Fitting a nanobody to the Doc toxin

How can a binder hold a surface that mixes oily side chains with charged ones? Covering the oily parts is favorable, but taking water away from a charge is costly unless a polar partner replaces it. This is the problem posed by the Doc toxin (death on curing protein) from Leptolyngbyaceae, where the site spans helices and strands.

Target sequence: MFEVIWLPVALDDLDRQFDFLNEKNADAADRAVRAILNASASLSNAPERGLLIPNTDQRKLRVFFGKYGYMLYYRIENQQVFILRVHHGREQRL

Starting nanobody: QVQLVESGGGLVQAGGSLRLSCAASGRTYRLSTMGWFRQAPGKEREIVGAINWIDDSTYYADSVRGRVTISRDYAQNTVYLQMNSLKPEDTAVYYCAAVYLPRNRLSIDESEYDYWGQGTQVTVSS

Predicted starting complex, target first:
């Protein structure tokens, strides 16, 4: 199984997603963070299921939550999955 | 950015029971593992048990096997250590500790714990 490791910038992204929702609905913020964390944990198993971003070593995985959800950006290296970024579904990364 | 506060320590007779609490505050979603450690006078600190914050898997040290249970209250961000059939050799300062980064595995290695409570004294009299 692959070890899933969150990079500091991705943890900052997670905090930002939490803080945005927590101003409006604390229960929704908790559920959103849980969904993102569960999706990242699922990458310990079959991590190649995310879409490969062309001309990079990065992949993206959609996290279903609410209307827009989130996008989890990661790369695979040496039996490890590095979580690179977390964007809200209305925040597009090229 | 996580703070841990233990409570529930005290004096108890051999054969008795005690429940320790560890309240976590701050960005607790960043945690992956909560652990209980203890240090008796003149001995090295040792793990008692741990619970993975994500999947609720648990570990218990052989020295306490069958006598302790770790559980958590998600709403209160609190982890409990229920200790039964207490013995004088269980006398120690008990520490709550947490692993900072989200991980999908249970950590039993003390060096991986980033946050520590101040400790609570448990004394078991014969």
């Amino acid at each position: 199984m692959f070890e899933v490791i969150w990079l500091p910038v991705a943890l900052d992204d997670l905090d930002r997603q939490f803080d945005f929702l927590n101003e409006k609905n604390a229960d929704a913020a908790d559920r959103a963070v849980r969904a993102i964390l569960n999706a990242s944990a699922s990458l310990s198993n079959a991590p190649e299921r995310g879409l490969l971003i062309p001309n990079t070593d990065q992949r993206k995985l959609r996290v279903f939550f609410g209307k827009y959800g989130y996008m989890l950006y990661y790369r695979i290296e040496n039996q490890q999955v590095f979580i690179l970024r977390v964007h809200h579904g209305r925040e597009q990364r090229l | 950015q996580v703070q841990l506060v233990e409570s529930g320590g005290g004096l108890v007779q051999a054969g008795g029971s005690l429940r320790l609490s560890c309240a976590a505050s701050g960005r607790t979603y960043r945690l992956s593992t909560m652990g209980w450690f203890r240090q008796a006078p003149g001995k090295e600190r040792e793990i008692v048990g741990a619970i993975n914050w994500i999947d609720d898997s648990t570990y218990y040290a052989d020295s306490v096997r069958g006598r302790v249970t770790i559980s958590r209250d998600y709403a209160q961000n609190t982890v409990y250590l229920q200790m039964n059939s207490l013995k004088p050799e269980d006398t120690a300062v008990y520490y709550c500790a947490a692993v900072y980064l989200p991980r999908n595995r249970l950590s039993i290695d003390e060096s991986e714990y980033d946050y520590w409570g101040q400790g609570t004294q448990v004394t078991v009299s014969s």

Numbering runs sequentially along each chain, without an antibody scheme. The nanobody's CDR1 loop meets the target's helices around D15 and F18, while CDR3 reaches the strand carrying E3 and W6. All structures and binding changes here come from computation, not experiment. Each variant makes its swaps in the nanobody and is compared with the current lead, at first the starting design.

What comes of Y to D at position 100 and N to F at position 104? In CDR3, Y100 only grazes the target's L11, and N104 hydrogen bonds to the backbone of the target's F2.

Prediction: The variant binds more tightly and becomes the current lead, with both swaps kept. D100 has no lasting contact, but F104 rests against the target's V4, W6 and L37, and the binder's P102 gains a backbone hydrogen bond with W6. Covering that oily patch is the likeliest benefit, though the swaps are not separated.

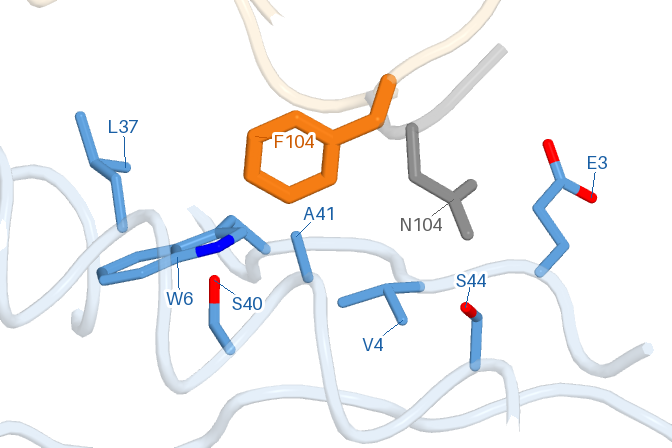
N to F at position 104, old side chain gray and new orange, with the target's V4, W6 and L37 in blue. In every panel, a dashed line is a polar contact in that particular model; the discussion ignores those that don't recur across predictions.

How does CDR1 take Y to W at position 29 and R to E at position 30? Y29 lies against the target's L14, D15, F18 and V33 and hydrogen bonds to D15. R30 touches L11 and forms a salt bridge with D15.

Prediction: Binding is far weaker, and no reliable placement emerges. Glutamate would probably repel the target's D15, and tryptophan may fit the tyrosine's space poorly.

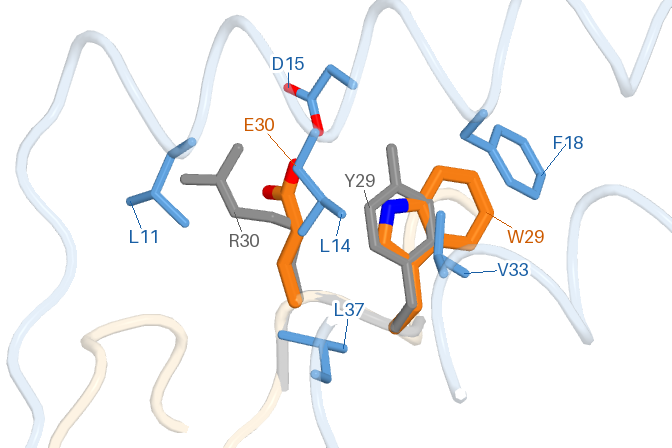
Y to W at position 29 and R to E at position 30, laid onto the lead's pose near the target's L11, D15 and F18.

What about R to L at position 30 and P to L at position 102? R30 pairs with the target's D15, while P102 touches W6 and bonds to it through the backbone.

Prediction: The variant binds much more weakly, with no dependable pose. Leucine cannot form the salt bridge, a plausible cause, although losing proline's stiffness could contribute.

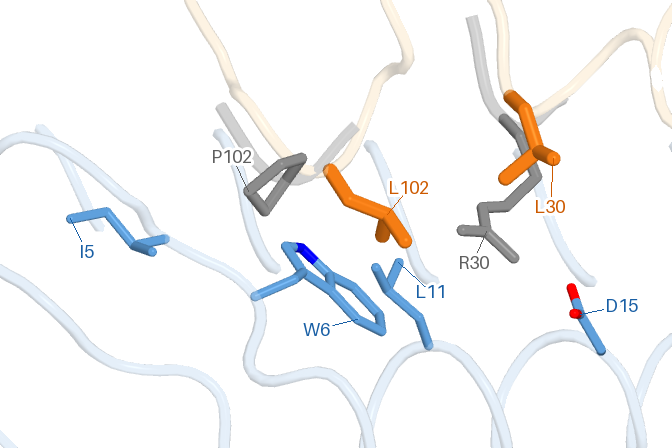
R to L at position 30 and P to L at position 102, laid onto the lead's pose near the target's W6, L11 and D15.

What follows from T to H at position 28 and P to K at position 102? T28, in CDR1, makes no regular contact, and P102 sits against the target's W6.

Prediction: Binding is about the same, so the lead stays. H28 touches the target's F18 and hydrogen bonds to its D30, and F104 also reaches S40 and A41. K102 gives up the close fit against W6 but keeps the backbone bond, suggesting that this bond does not require proline.

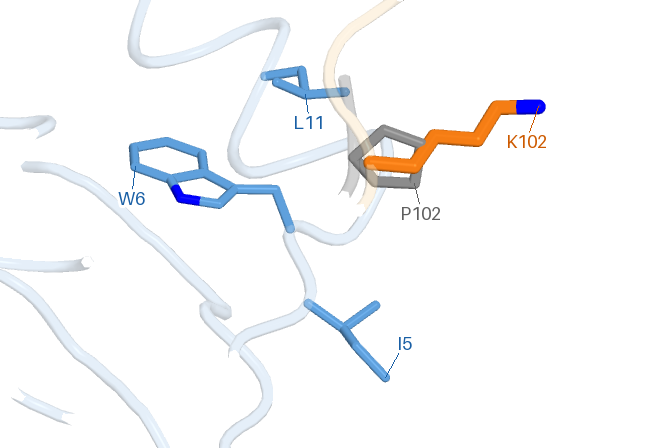
P to K at position 102, beside the target's I5, W6 and L11.

How do R to Y at position 103 and R to H at position 105 fare? Both CDR3 arginines form salt bridges with the target's E3, and R103 also lies along E3 and I5.

Prediction: This variant binds more weakly. Y103 still covers the target's E3 and I5, and F104 adds A41, but H105 scarcely reaches E3. Both salt bridges are gone, which suggests that shape does not make up for charge here.

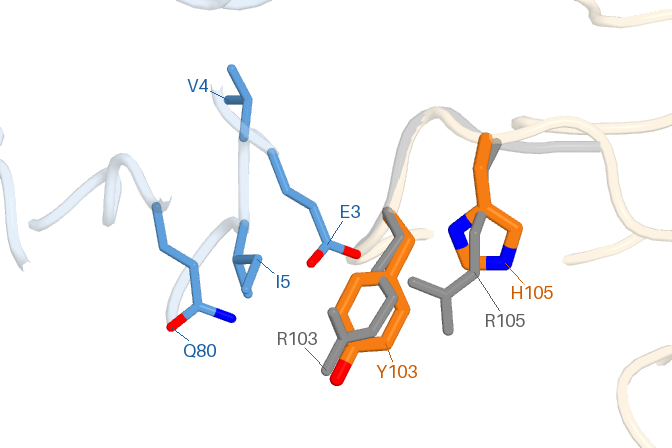
R to Y at position 103 and R to H at position 105, near the target's E3 and I5.

What happens with R to Y at position 27 and Y to M at position 29? R27, in CDR1, bridges to the target's D15 and D19, and Y29 covers the helical patch around F18.

Prediction: Much weaker binding results, and the nanobody cannot be placed with confidence. The likely costs are the lost positive charge and the loss of a flat ring that also donates a hydrogen bond.

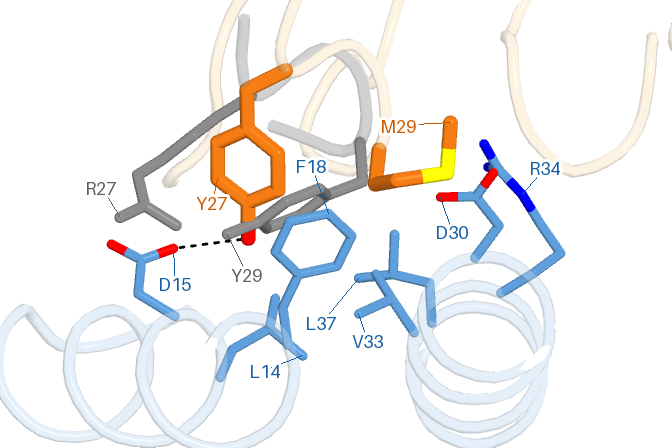
R to Y at position 27 and Y to M at position 29, near the target's D15, F18 and V33.

What is the effect of L to W at position 101 and R to Y at position 105? In CDR3, L101 touches the target's L11, and R105 pairs with E3.

Prediction: The variant binds far more weakly. W101 spreads over the target's W6, L11 and L37, while Y105 hardly meets E3. Meanwhile P102 loses its backbone bond, R103 its salt bridge and F104 its contact with L37. The large ring may gain its contacts by displacing the rest of the loop.

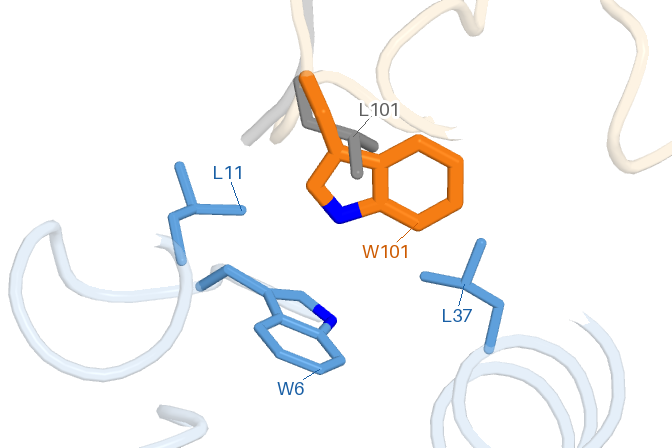
L to W at position 101, with the target's W6, L11 and L37.

Where do R to K at position 27 and R to H at position 30 lead? R27 pairs with the target's D15 and D19, and R30 with D15 while touching L11.

Prediction: Binding becomes much weaker. K27 bridges only to the target's D15, and H30 offers it just a hydrogen bond. New contacts, from the binder's I54 to L37 and F104 to A41, do not compensate. Arginine's long reach and broad charged tip probably suit these aspartates better.

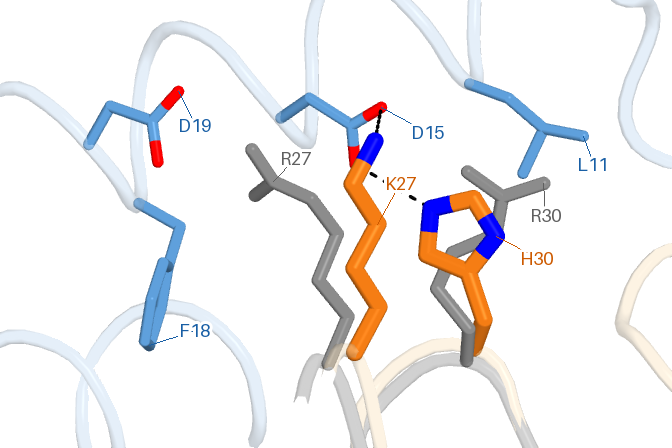
R to K at position 27 and R to H at position 30, near the target's L11, D15 and D19.

What of Y to G at position 29 and L to P at position 101? Y29 covers the target's L14, F18 and V33, and L101 meets L11.

Prediction: The variant binds much more weakly and finds no convincing position. Glycine would leave the oily patch bare, and proline may distort CDR3.

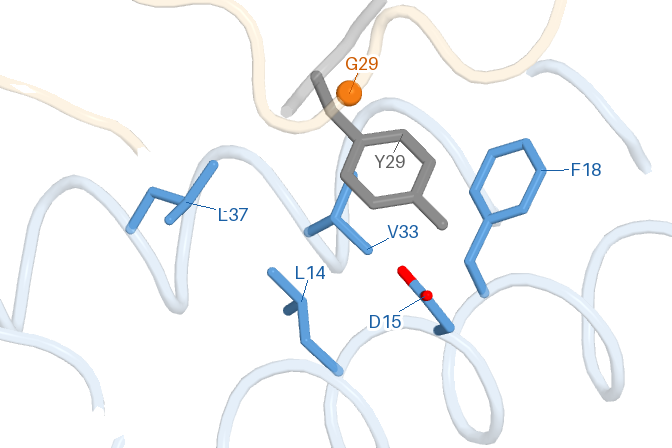
Y to G at position 29, laid onto the lead's pose near the target's L14, F18 and V33.

How does R to K at both positions 30 and 103 turn out? These arginines pair with the target's D15 and E3 and also touch L11 and I5, respectively.

Prediction: Binding is far weaker, with the pose left uncertain. Since charge is preserved, arginine's shape or hydrogen bonding probably matters at one or both positions.

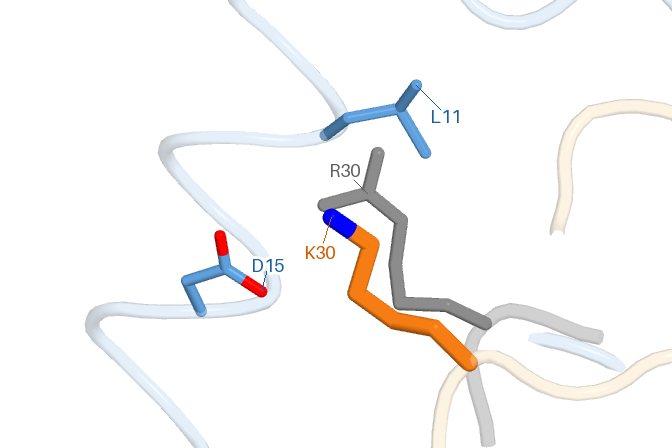
R to K at position 30, beside the target's L11 and D15.

What comes of W to V at position 53 and E to D at position 112? Neither W53 in CDR2 nor E112 in CDR3 touches the target consistently.

Prediction: The variant binds more tightly and becomes the current lead, carrying both swaps forward. Neither new residue makes a steady contact. F104 gains the target's A41, but it also does so in variants that bring no improvement. The contacts do not explain this result, and an indirect effect on loop shape is only a possibility.

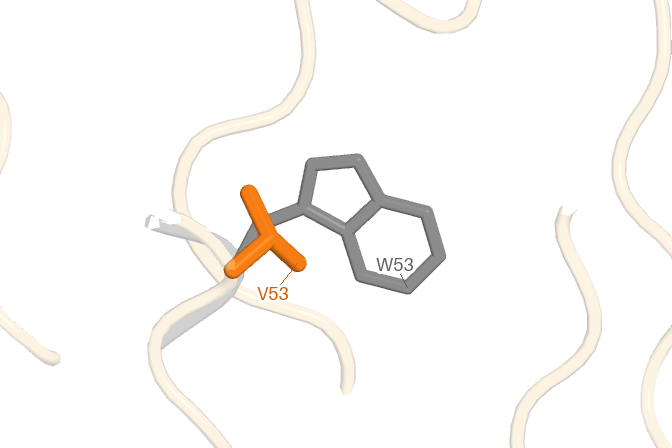
W to V at position 53, with no target residue near enough to draw.

What about R to S at position 27 and F to Y at position 104? R27 pairs with the target's D15 and D19, while F104 nestles among V4, W6, L37 and A41.

Prediction: Far weaker binding follows, without a trustworthy pose. Serine gives up the salt bridges, and tyrosine may push a hydroxyl into oily surroundings. Either could be responsible.

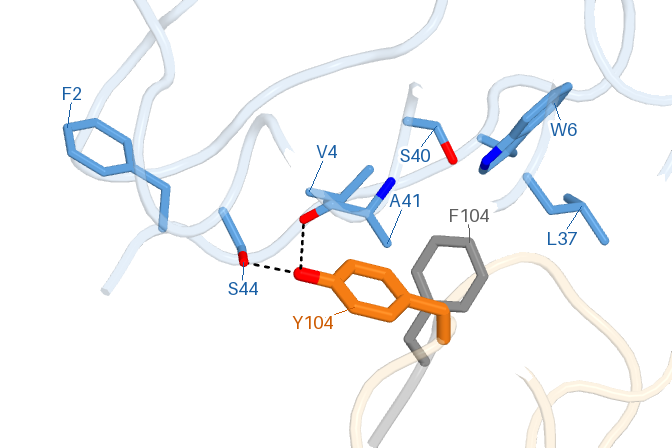
F to Y at position 104, among the target's V4, W6, L37 and A41.

How do Y to R at position 29 and R to S at position 30 perform? Both original residues bond to the target's D15, with Y29 also covering F18 and R30 touching L11.

Prediction: The variant binds much more weakly, and its placement is unresolved. Moving the arginine along by one residue keeps the net charge but probably puts it over a patch better suited to a ring.

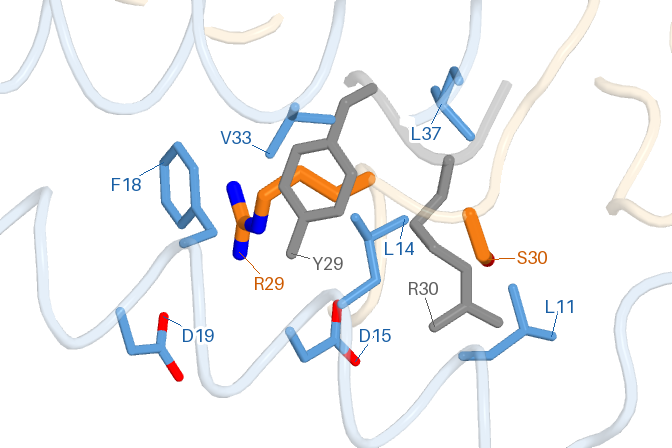
Y to R at position 29 and R to S at position 30, near the target's L11, D15 and F18.

What follows from R to M at position 27 and L to V at position 101? R27 bridges to the target's D15 and D19, and L101 rests on L11.

Prediction: Binding is much weaker. M27 and V101 merely brush the target's D15 and L11. Y29 loses L14, P102 loses I5, and R103 fits less closely against E3. The binder's I54 gains L37, but its framework R72 nears the target's like-charged R34. Lost charge and shorter reach may let the whole nanobody shift.

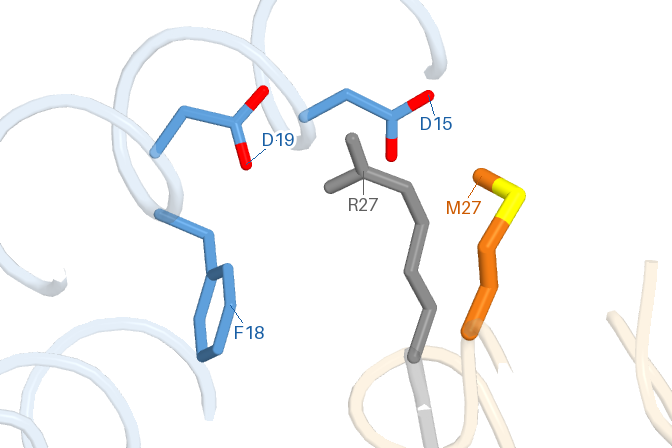
R to M at position 27, near the target's D15, F18 and D19.

What happens with Y to F at position 29 and R to H at position 105? Y29 hydrogen bonds to the target's D15 from the helical patch, and R105 pairs with E3.

Prediction: The variant binds far more weakly. F29 keeps the ring's contacts but lacks the hydrogen bond, H105 leaves the target, and R103 no longer lies snugly along E3 and I5. The same swap at position 105 appears earlier in a milder loss, hinting that the tyrosine hydroxyl matters, although the accompanying swap and the lead differ.

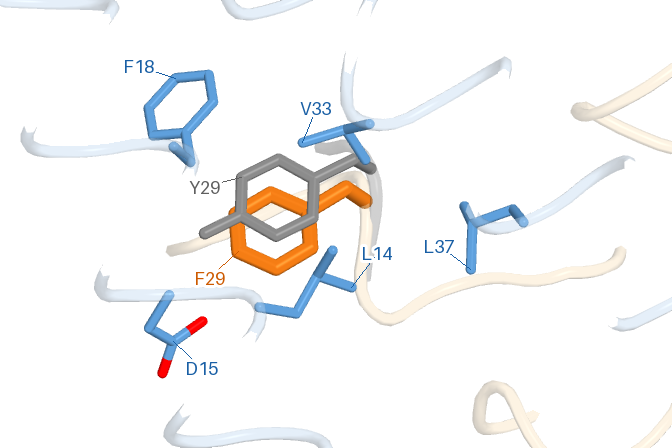
Y to F at position 29, with the target's L14, D15, F18 and V33.

What is the effect of Y to K at position 29 and R to K at position 105? Y29 sits against the target's L14, D15, F18 and V33, and R105 bridges to E3.

Prediction: Binding weakens greatly, and no credible pose is found. Lysine could in principle pair with either acid, but it is probably a poor substitute for the ring at position 29.

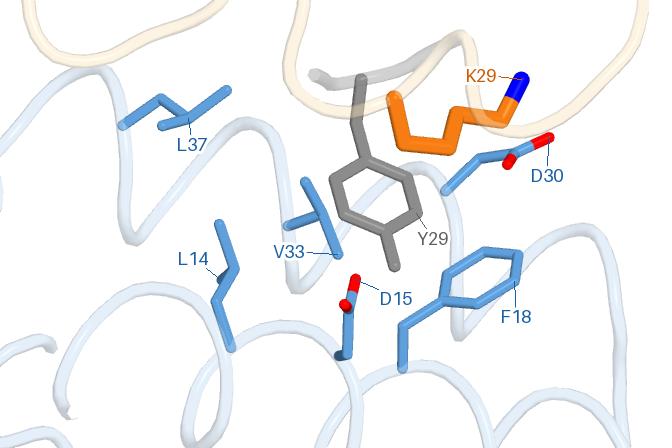
Y to K at position 29, near the target's L14, D15 and F18.

What of L to F at position 101 and P to K at position 102? L101 touches the target's L11, while P102 meets I5 and W6 and bonds to the W6 backbone.

Prediction: The variant binds more weakly. K102 keeps only the backbone bond. F101 reaches the target's W6, L11 and L37, while F104 loses W6 and L37. Because lysine at position 102 is tolerated in an earlier variant, competition between the two rings is the likelier cause.

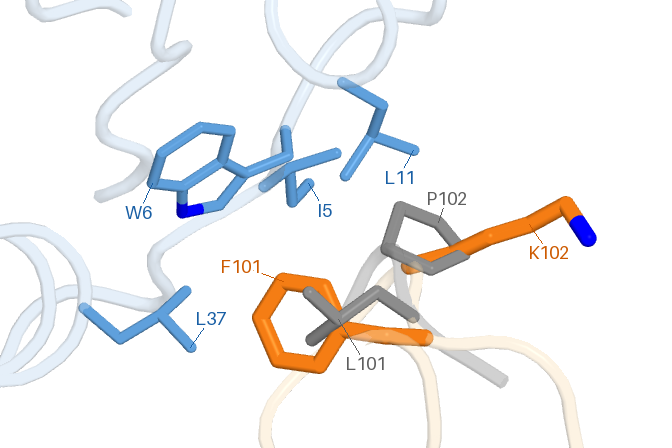
L to F at position 101 and P to K at position 102, near the target's W6, L11 and L37.

How do R to M at position 103 and F to L at position 104 fare? R103 lies along the target's E3 and I5 and pairs with E3, while F104 contacts V4, W6, L37 and A41.

Prediction: Much weaker binding results. M103 keeps the close contacts without the salt bridge, and L104 falls short of the target's L37. Both the charge and the ring's reach may contribute.

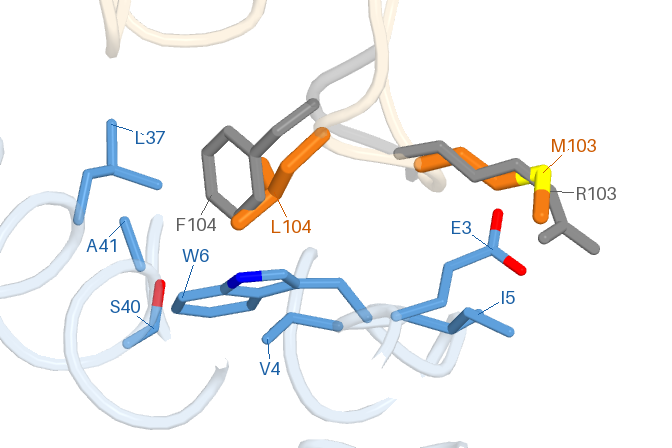
R to M at position 103 and F to L at position 104, near the target's E3, W6 and L37.

What comes of Y to D at position 29 and R to L at position 105? Y29 covers the target's helical patch and bonds to D15, and R105 pairs with E3.

Prediction: The variant binds far more weakly and has no reliable pose. Aspartate would bring negative charge beside the target's D15 and its oily neighbors, and leucine cannot pair with E3.

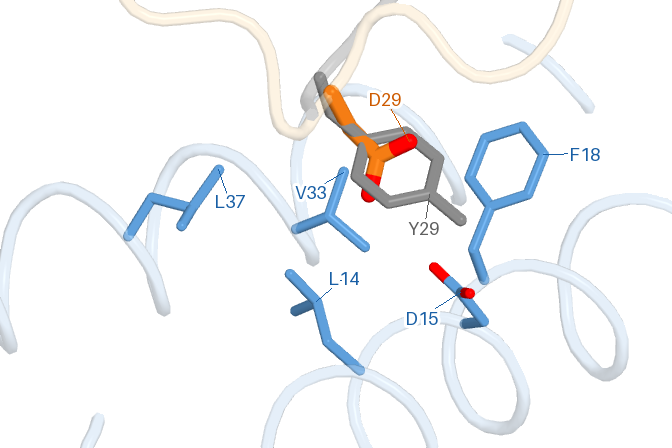
Y to D at position 29, laid onto the lead's pose near the target's L14, D15 and F18.

The best design overall carries W to V at position 53, Y to D at position 100, N to F at position 104 and E to D at position 112. It is predicted to bind much more tightly than the start, with moderate confidence in the modelled interface. That interface also includes a hydrogen bond from the framework's N77 to the target's R34.

Final nanobody: QVQLVESGGGLVQAGGSLRLSCAASGRTYRLSTMGWFRQAPGKEREIVGAINVIDDSTYYADSVRGRVTISRDYAQNTVYLQMNSLKPEDTAVYYCAAVDLPRFRLSIDESDYDYWGQGTQVTVSS

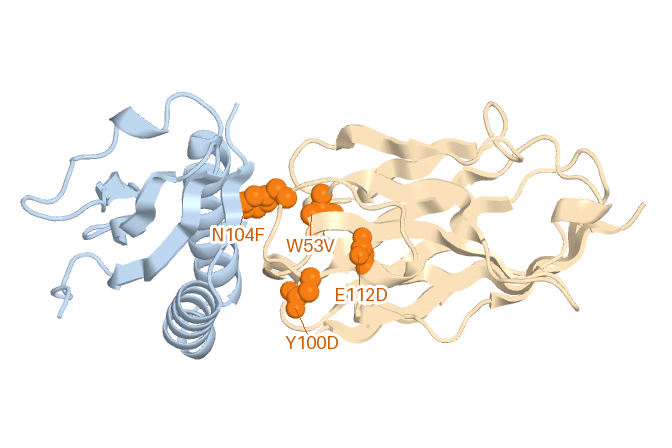
The final complex, target pale blue and binder pale orange, with side chains that differ from the start as orange spheres.

What does this target want from a binder? Swaps come in pairs, so individual preferences are inferred, but the predictions favor two oily contacts, each flanked by arginines. In CDR1, that means tyrosine at position 29, covering the target's L14, F18 and V33 while bonding to D15, with R27 facing D15 and D19 and R30 facing D15. In CDR3, it means phenylalanine at position 104 against the target's V4, W6, L37 and A41, with R103 and R105 facing E3. A medium-sized leucine suits position 101, and position 102 appears more forgiving while its backbone bond to the target's W6 survives.

The predictions argue against removing these arginines, even for lysine, against replacing either ring, and against bulk at position 101 that crowds F104. Extra contacts appear to be of little use when they cost the ones already holding the loops in place.